Side-chain changes in a minibinder designed against a Spirosoma gamma-glutamylcyclotransferase

The target was a gamma-glutamylcyclotransferase from Spirosoma, or possibly one domain of it. Its site consisted mainly of two helical stretches and the adjoining loops, and the binder was a helical protein of 76 residues. All structures and outcomes described here were computed, so effects on binding are plausible predictions and not measurements.

Target sequence: MGSRPTHLFVYGTLRVTFTNPAAVQLRQVCQYVGEGLMPGRLYDLGDYPGAIHLPTAHALVHGSVYALLTAPDALLATLDSYEGVNTPPDPADEYRRESVLISLPNQRIDCWVYLYNQAITDQHCIEAGDYVQYLEA

Starting binder sequence: SKKEFKRKRIRAMLAMADDWLAEAERLAPEFYPERFAFAQRLYDEIKSKGIDDIDPDDVLYLLLILLELIPNARAQ

The binder's third helix lay against target residues between Pro21 and Val29 and between Ala74 and Tyr82, and its first helix ran along the latter stretch. Each mutant was made from, and compared with, the best design so far, here called the parent sequence.

The first change was Leu67Phe, in the third helix, where leucine had rested against the target's Val29, Ala74 and Leu75. The mutant outperformed the parent sequence in silico. Phenylalanine kept all three contacts and added Ala71, suggesting that the larger ring covered this nonpolar patch more fully. The change was carried forward.

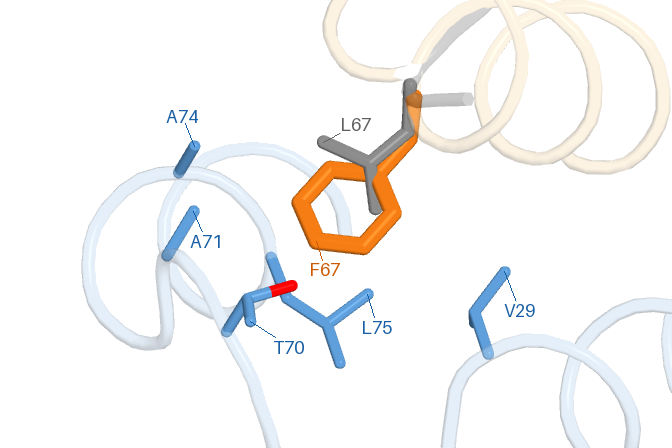
Leu67Phe near target Val29, Ala71, Ala74 and Leu75, with the old side chain gray, the new one orange and target residues blue. Only one of the repeated predictions is pictured each time, with dashes for its possible hydrogen bonds; the discussion ignores those that don't recur across predictions.

Leu63Asn and Leu64Phe were made together. Leu63 had touched the target's Thr78, and Leu64 its Ala22, Gln25 and Leu26. In silico, the pair underperformed by a wide margin. Asn63 only grazed Thr78, while Phe64 extended its contacts to Leu75, Thr78 and Leu79. The ring may have fitted poorly between the target helices despite touching more residues, although its effect could not be separated from that of the asparagine.

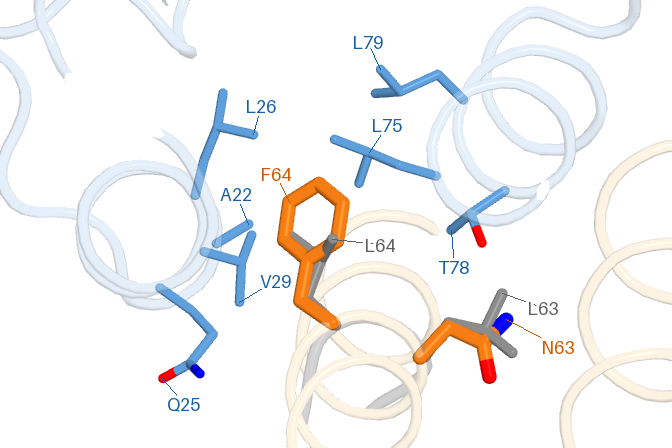
Leu64Phe and Leu63Asn with target Ala22, Gln25, Leu26, Leu75, Thr78 and Leu79.

Another mutant combined Met16Tyr, at a first-helix position touching the target's Ala77 and Thr78, with Leu64Met, at the leucine beside Ala22, Gln25 and Leu26. It greatly underperformed the parent sequence in silico. Tyr16 exchanged Thr78 for Ser81, Met64 exchanged Ala22 for Leu75, and binder Phe5 gained a contact with target Glu94. Either the bulky tyrosine or the flexible, unbranched methionine might have spoiled the fit.

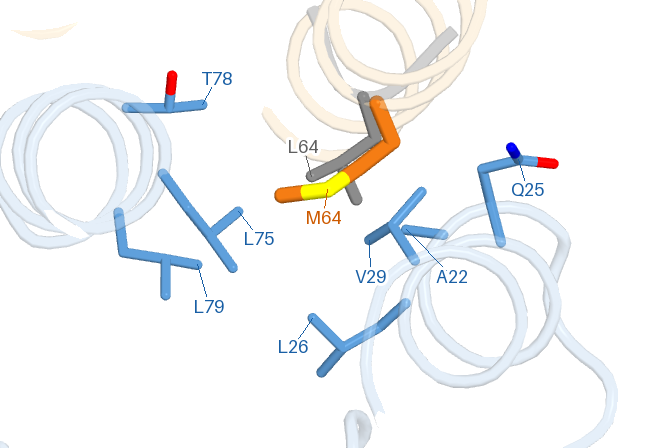
Leu64Met among target Ala22, Gln25, Leu26 and Leu75.

Arg35His replaced a second-helix residue that hydrogen-bonded to the target's Gln25, and was paired with Leu64Ala at the same leucine. This mutant underperformed severely in silico. No reliable binding arrangement was predicted, so its contacts could not be read. Both replacements were shorter, and could have removed a polar link and left a cavity at once.

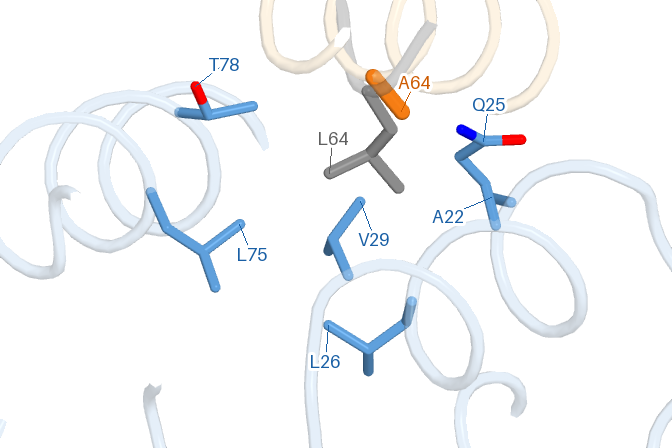
Leu64Ala with target Ala22, Gln25 and Leu26.

Phe67Ser exchanged the ring lying on the target's Val29, Ala71, Ala74 and Leu75 for a small polar group. The result underperformed in silico. Serine retained only a marginal contact with Ala74. Elsewhere, binder Met16 moved from target Thr78 to Ser81, Leu64 reached Thr78, and Phe5 reached Glu94, but these adjustments apparently did not repay the lost nonpolar packing.

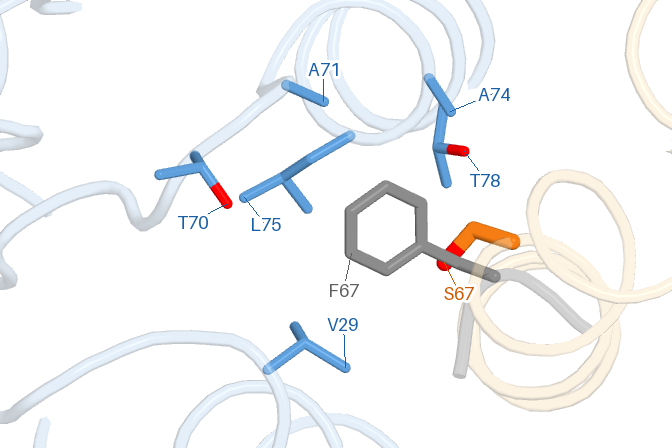
Phe67Ser near target Val29, Ala71, Ala74 and Leu75.

In the first helix, Trp20Ser replaced a residue that only brushed the target's Ala74 and Thr78. The mutant matched the parent sequence in silico and was not retained. Serine had no lasting contact, while binder Phe5, Arg9 and Met16 picked up target Glu94, Tyr82 and Ser81, respectively. The tryptophan seemed to contribute little for its size.

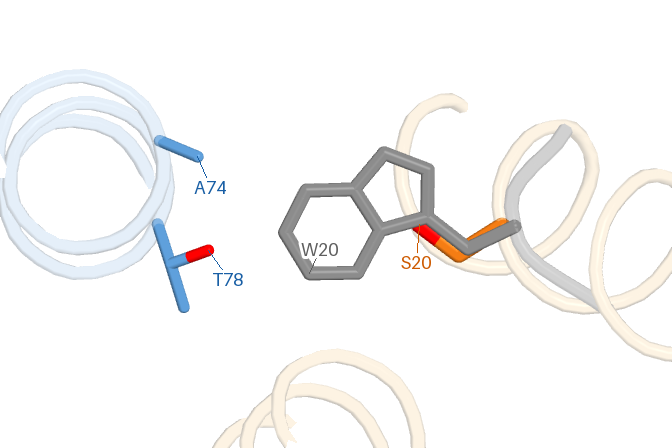
Trp20Ser beside target Ala74 and Thr78.

Glu68Gln concerned a third-helix residue that hydrogen-bonded to the target's Gln25 and leaned on Val29. Performance in silico was essentially unchanged. Glutamine preserved both interactions, implying that this neutral partner did not require a negative charge.

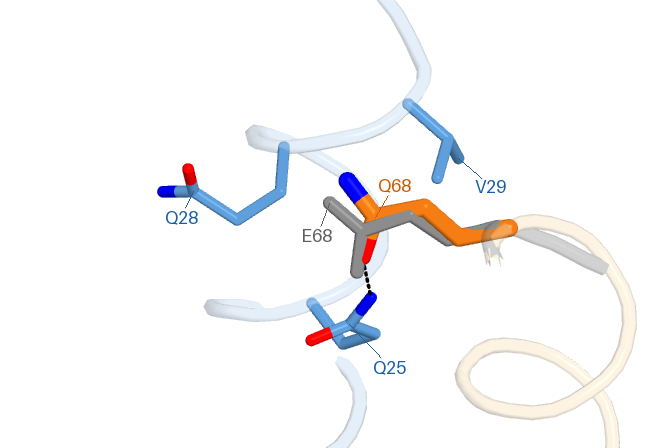
Glu68Gln with target Gln25, Gln28 and Val29.

Arg9Ala was then combined with Phe67Glu. Arg9 had hydrogen-bonded to the backbone of target Tyr82 and touched Gly84, and Phe67 had covered the patch around Val29 and Leu75. The double mutant underperformed heavily in silico. The binder shifted on the target, Ala9 scarcely reached Tyr82, Glu67 made no persistent contact, and binder Ile65 lost target Gln25. A carboxylate probably suited the nonpolar patch badly, but the missing arginine could also have contributed.

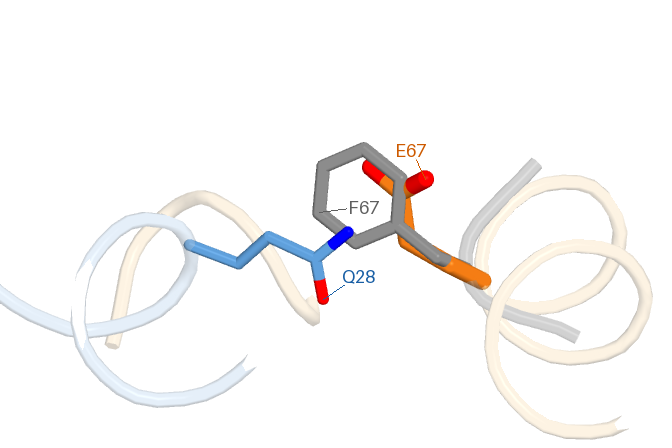
Phe67Glu and target Gln28, with the old binder superimposed on the new pose.

Met16Ile, at the methionine on the target's Ala77 and Thr78, was paired with Pro71Thr, at a third-helix proline with no regular target contact. Together they outperformed the parent sequence in silico, and both were carried forward. Ile16 lightly touched target Ala77 and Ser81, as Thr71 did target Thr70 and Ala71. Such faint contacts did not explain the gain. Removing proline may have eased the helix backbone, but neither change was tested alone.

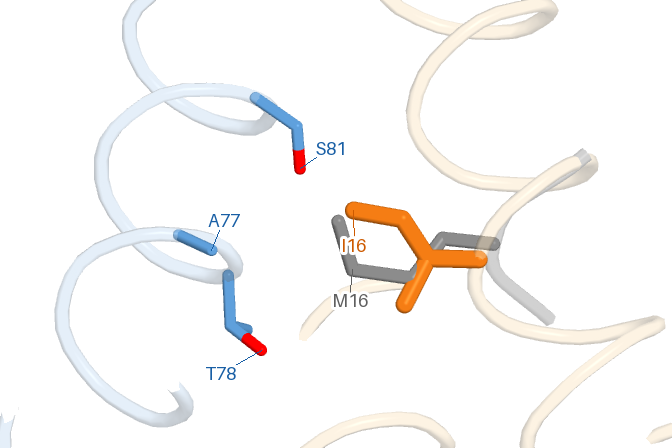
Met16Ile beside target Ala77, Thr78 and Ser81.

Near the binder's amino terminus, Lys2Val replaced a lysine that skimmed the target's Leu45 and Tyr48. The mutant was on a par with the new parent sequence in silico. Valine did not engage the target, and binder Arg9 lost target Gly84. Both contacts appeared peripheral.

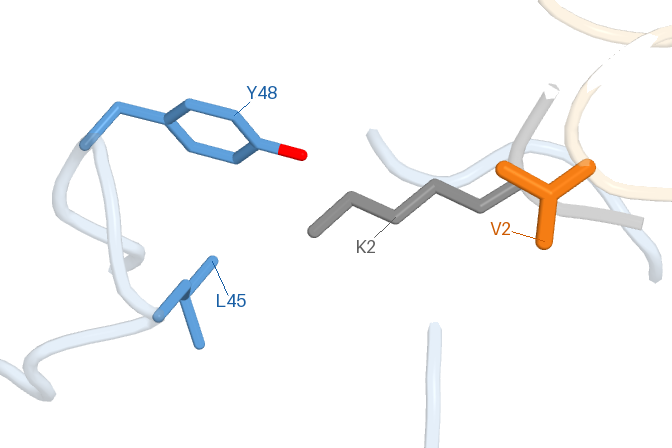
Lys2Val near target Leu45 and Tyr48.

Lys2Leu changed the same lysine alongside Leu63Ile, at the leucine resting on the target's Thr78. The pair made no appreciable difference in silico. Leu2 stayed clear of the target and Ile63 kept Thr78, though binder Leu64 lost target Ala22. Isoleucine presumably supplied much the same nonpolar surface as leucine.

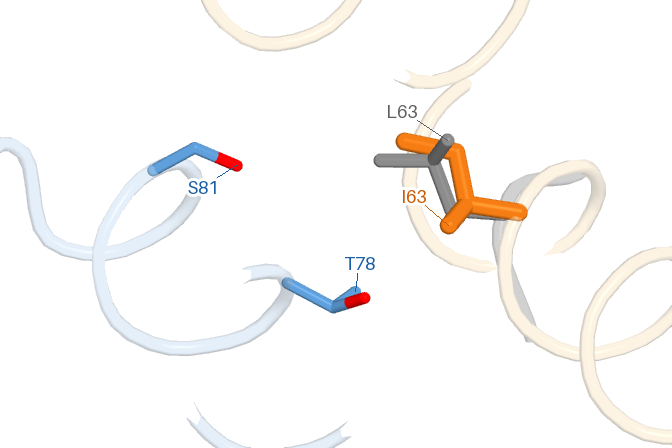
Leu63Ile with target Thr78 and Ser81.

Tyr61Phe removed the hydroxyl from a third-helix ring lying against the target's Pro21, Ala22 and Gln25. In silico, the mutant kept level with the parent sequence. All three contacts survived, although binder Arg9 again lost target Gly84, and the hydroxyl seemed dispensable.

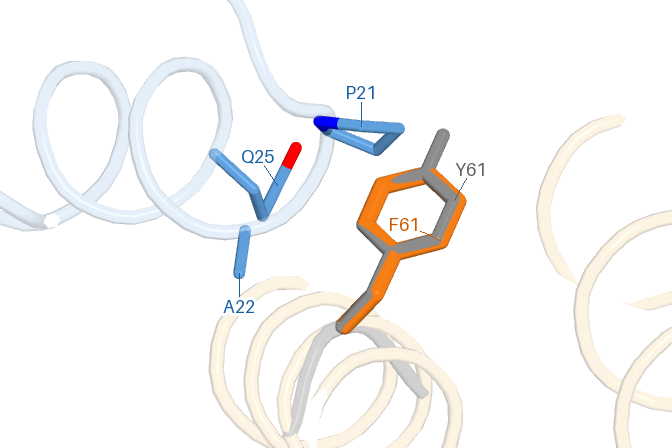
Tyr61Phe against target Pro21, Ala22 and Gln25.

Lys8Val altered a first-helix residue in glancing contact with the target's Asn86. It neither outperformed nor underperformed in silico. Valine formed no stable contact, consistent with a position at the rim of the interface.

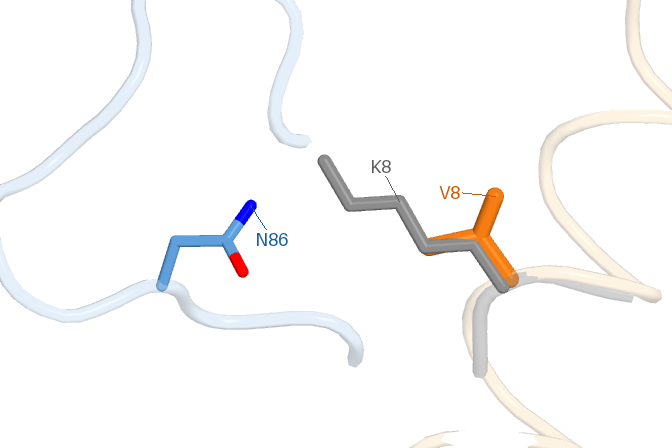
Lys8Val near target Asn86.

Trp20Phe revisited the tryptophan, which in this parent sequence lay against the target's Ala74 and Thr78. The two designs performed comparably in silico. The smaller ring touched both residues only lightly, and binder Arg9 lost target Gly84. As with serine, reducing this side chain appeared to cost little.

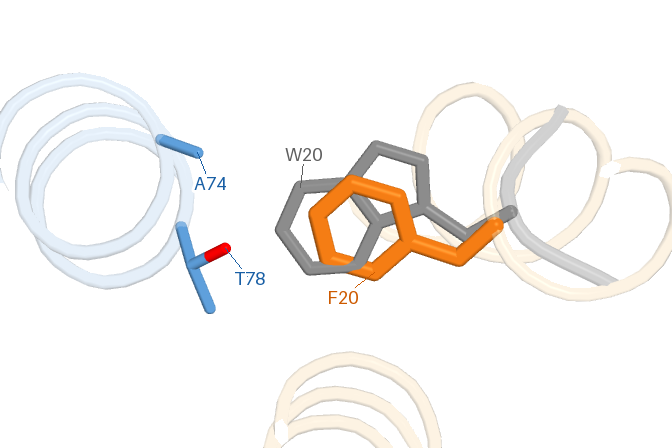
Trp20Phe beside target Ala74 and Thr78.

Leu63Ile was also made alone, at the contact with target Thr78. It was about equal to the parent sequence in silico. Isoleucine held that contact, while binder Arg9 and Leu64 lost target Gly84 and Ala22, respectively. The exact branching at position 63 therefore seemed unimportant.

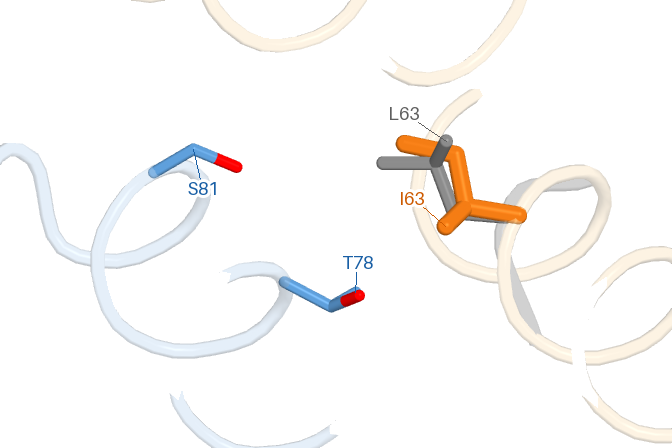
The single change Leu63Ile with target Thr78 and Ser81.

Phe67Lys placed a long, charged side chain where the ring had met the target's Val29, Ala71, Ala74 and Leu75. This mutant underperformed in silico. Lysine touched Ala71 and Leu75 and hydrogen-bonded to the backbone of target Thr70, but Val29 and Ala74 were lost, as was the contact of binder Glu68 with Val29. The new bond was apparently a poor substitute for broad nonpolar coverage.

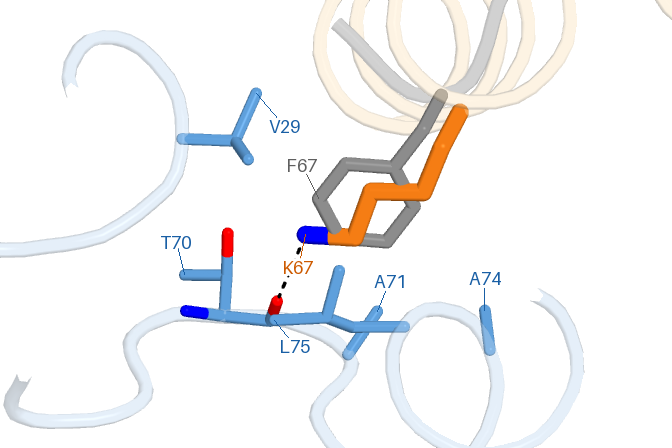
Phe67Lys near target Val29, Thr70, Ala71, Ala74 and Leu75.

Tyr61Asp and Leu63Asn replaced the residues resting, respectively, on the target's Pro21, Ala22 and Gln25 and on its Thr78. The combination roughly matched the parent sequence in silico. Asp61 kept Pro21 and Ala22, and Asn63 hydrogen-bonded to Thr78. Binder Ile16 gained Thr78, while Arg9 lost Gly84 and Leu64 lost Ala22. Both positions seemed to accept polar groups, which pointed to Leu64Phe as the likelier cause of the earlier loss with Leu63Asn, although the parent sequences differed.

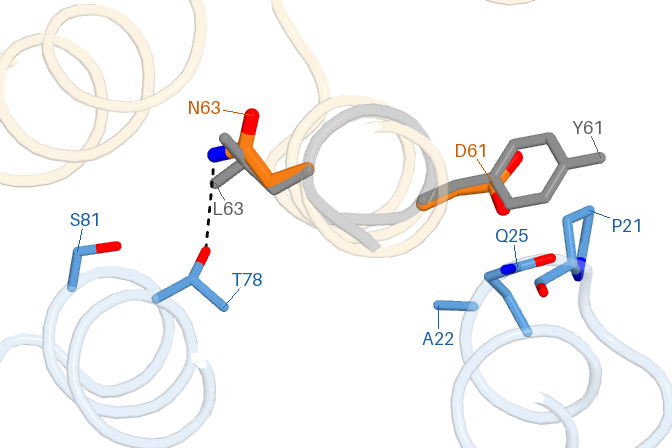
Tyr61Asp and Leu63Asn with target Pro21, Ala22, Gln25 and Thr78.

Phe5Trp and Met13Ile both fell in the first helix, where Phe5 had touched the target's Glu94 and Met13 its Ser81 and Tyr82. In silico, the mutant underperformed. Trp5 hardly met Glu94, and Ile13 kept only Ser81. The shorter, branched isoleucine may have been unable to reach Tyr82, though the tryptophan could equally have been responsible.

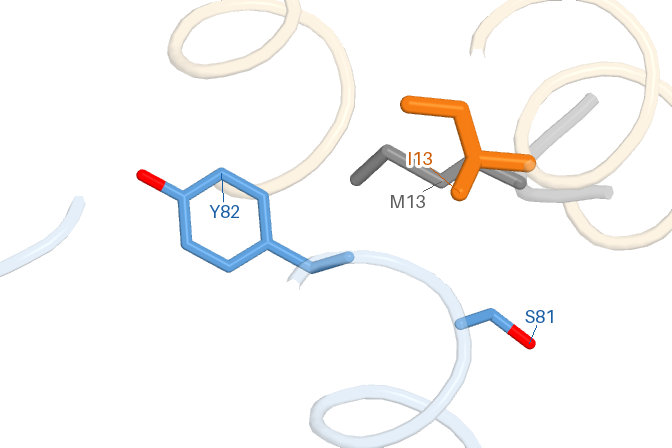
Met13Ile beside target Ser81 and Tyr82.

Met13Gln put an amide in place of the methionine on the target's Ser81 and Tyr82. The mutant held even with the parent sequence in silico. Glutamine kept both contacts, while binder Ile16 gained target Ala77 and Leu60 gained Thr78. Reach may have mattered more here than hydrophobicity.

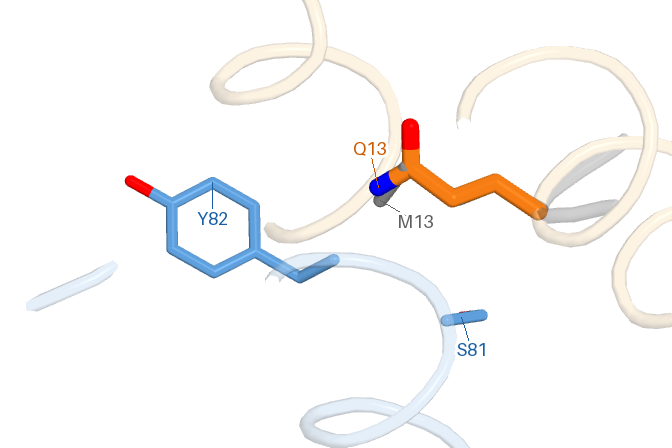
Met13Gln beside target Ser81 and Tyr82.

The best design overall carried Leu67Phe, Met16Ile and Pro71Thr. It outperformed the starting binder in silico, and its interface was predicted with confidence.

Final binder sequence: SKKEFKRKRIRAMLAIADDWLAEAERLAPEFYPERFAFAQRLYDEIKSKGIDDIDPDDVLYLLLILFELITNARAQ

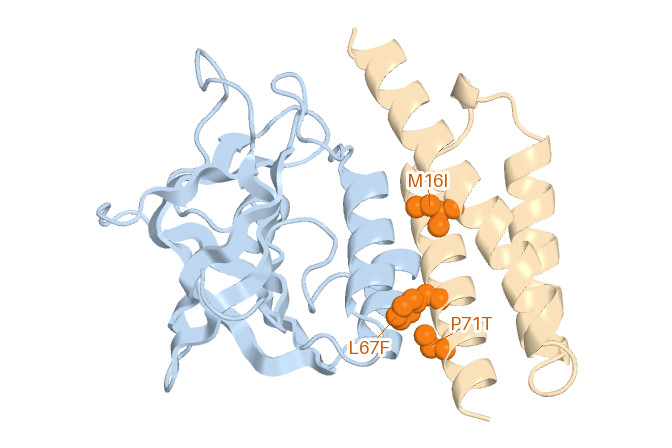
The final complex, with the target pale blue, the binder pale orange and side chains that differ from the start as orange spheres.

The predictions favored a binder whose third helix presented well-fitting nonpolar side chains to the target's two helices. The clearest preference was for phenylalanine at binder position 67, over target Val29, Ala71, Ala74 and Leu75; small polar or charged residues there were disfavored. Leucine appeared the safest choice at position 64, against target Ala22, Gln25 and Leu26, since every replacement accompanied a large loss, although none was made alone. Ile16 and Thr71 were favored as a pair.

Around this core, target Gln25 took hydrogen bonds from binder Arg35 and from either glutamate or glutamine at position 68. Target Tyr82 was held by binder Arg9, the untested Pro56, Asp57 and Leu60, and a long, unbranched residue at position 13. The predictions argued for keeping both arginines and avoiding the combination of Trp5 and Ile13, on the evidence of double mutants only. Binder positions 2, 8, 20, 61 and 63 tolerated the changes tried, apart from the pairing of Asn63 with Phe64, but offered no predicted gain in binding.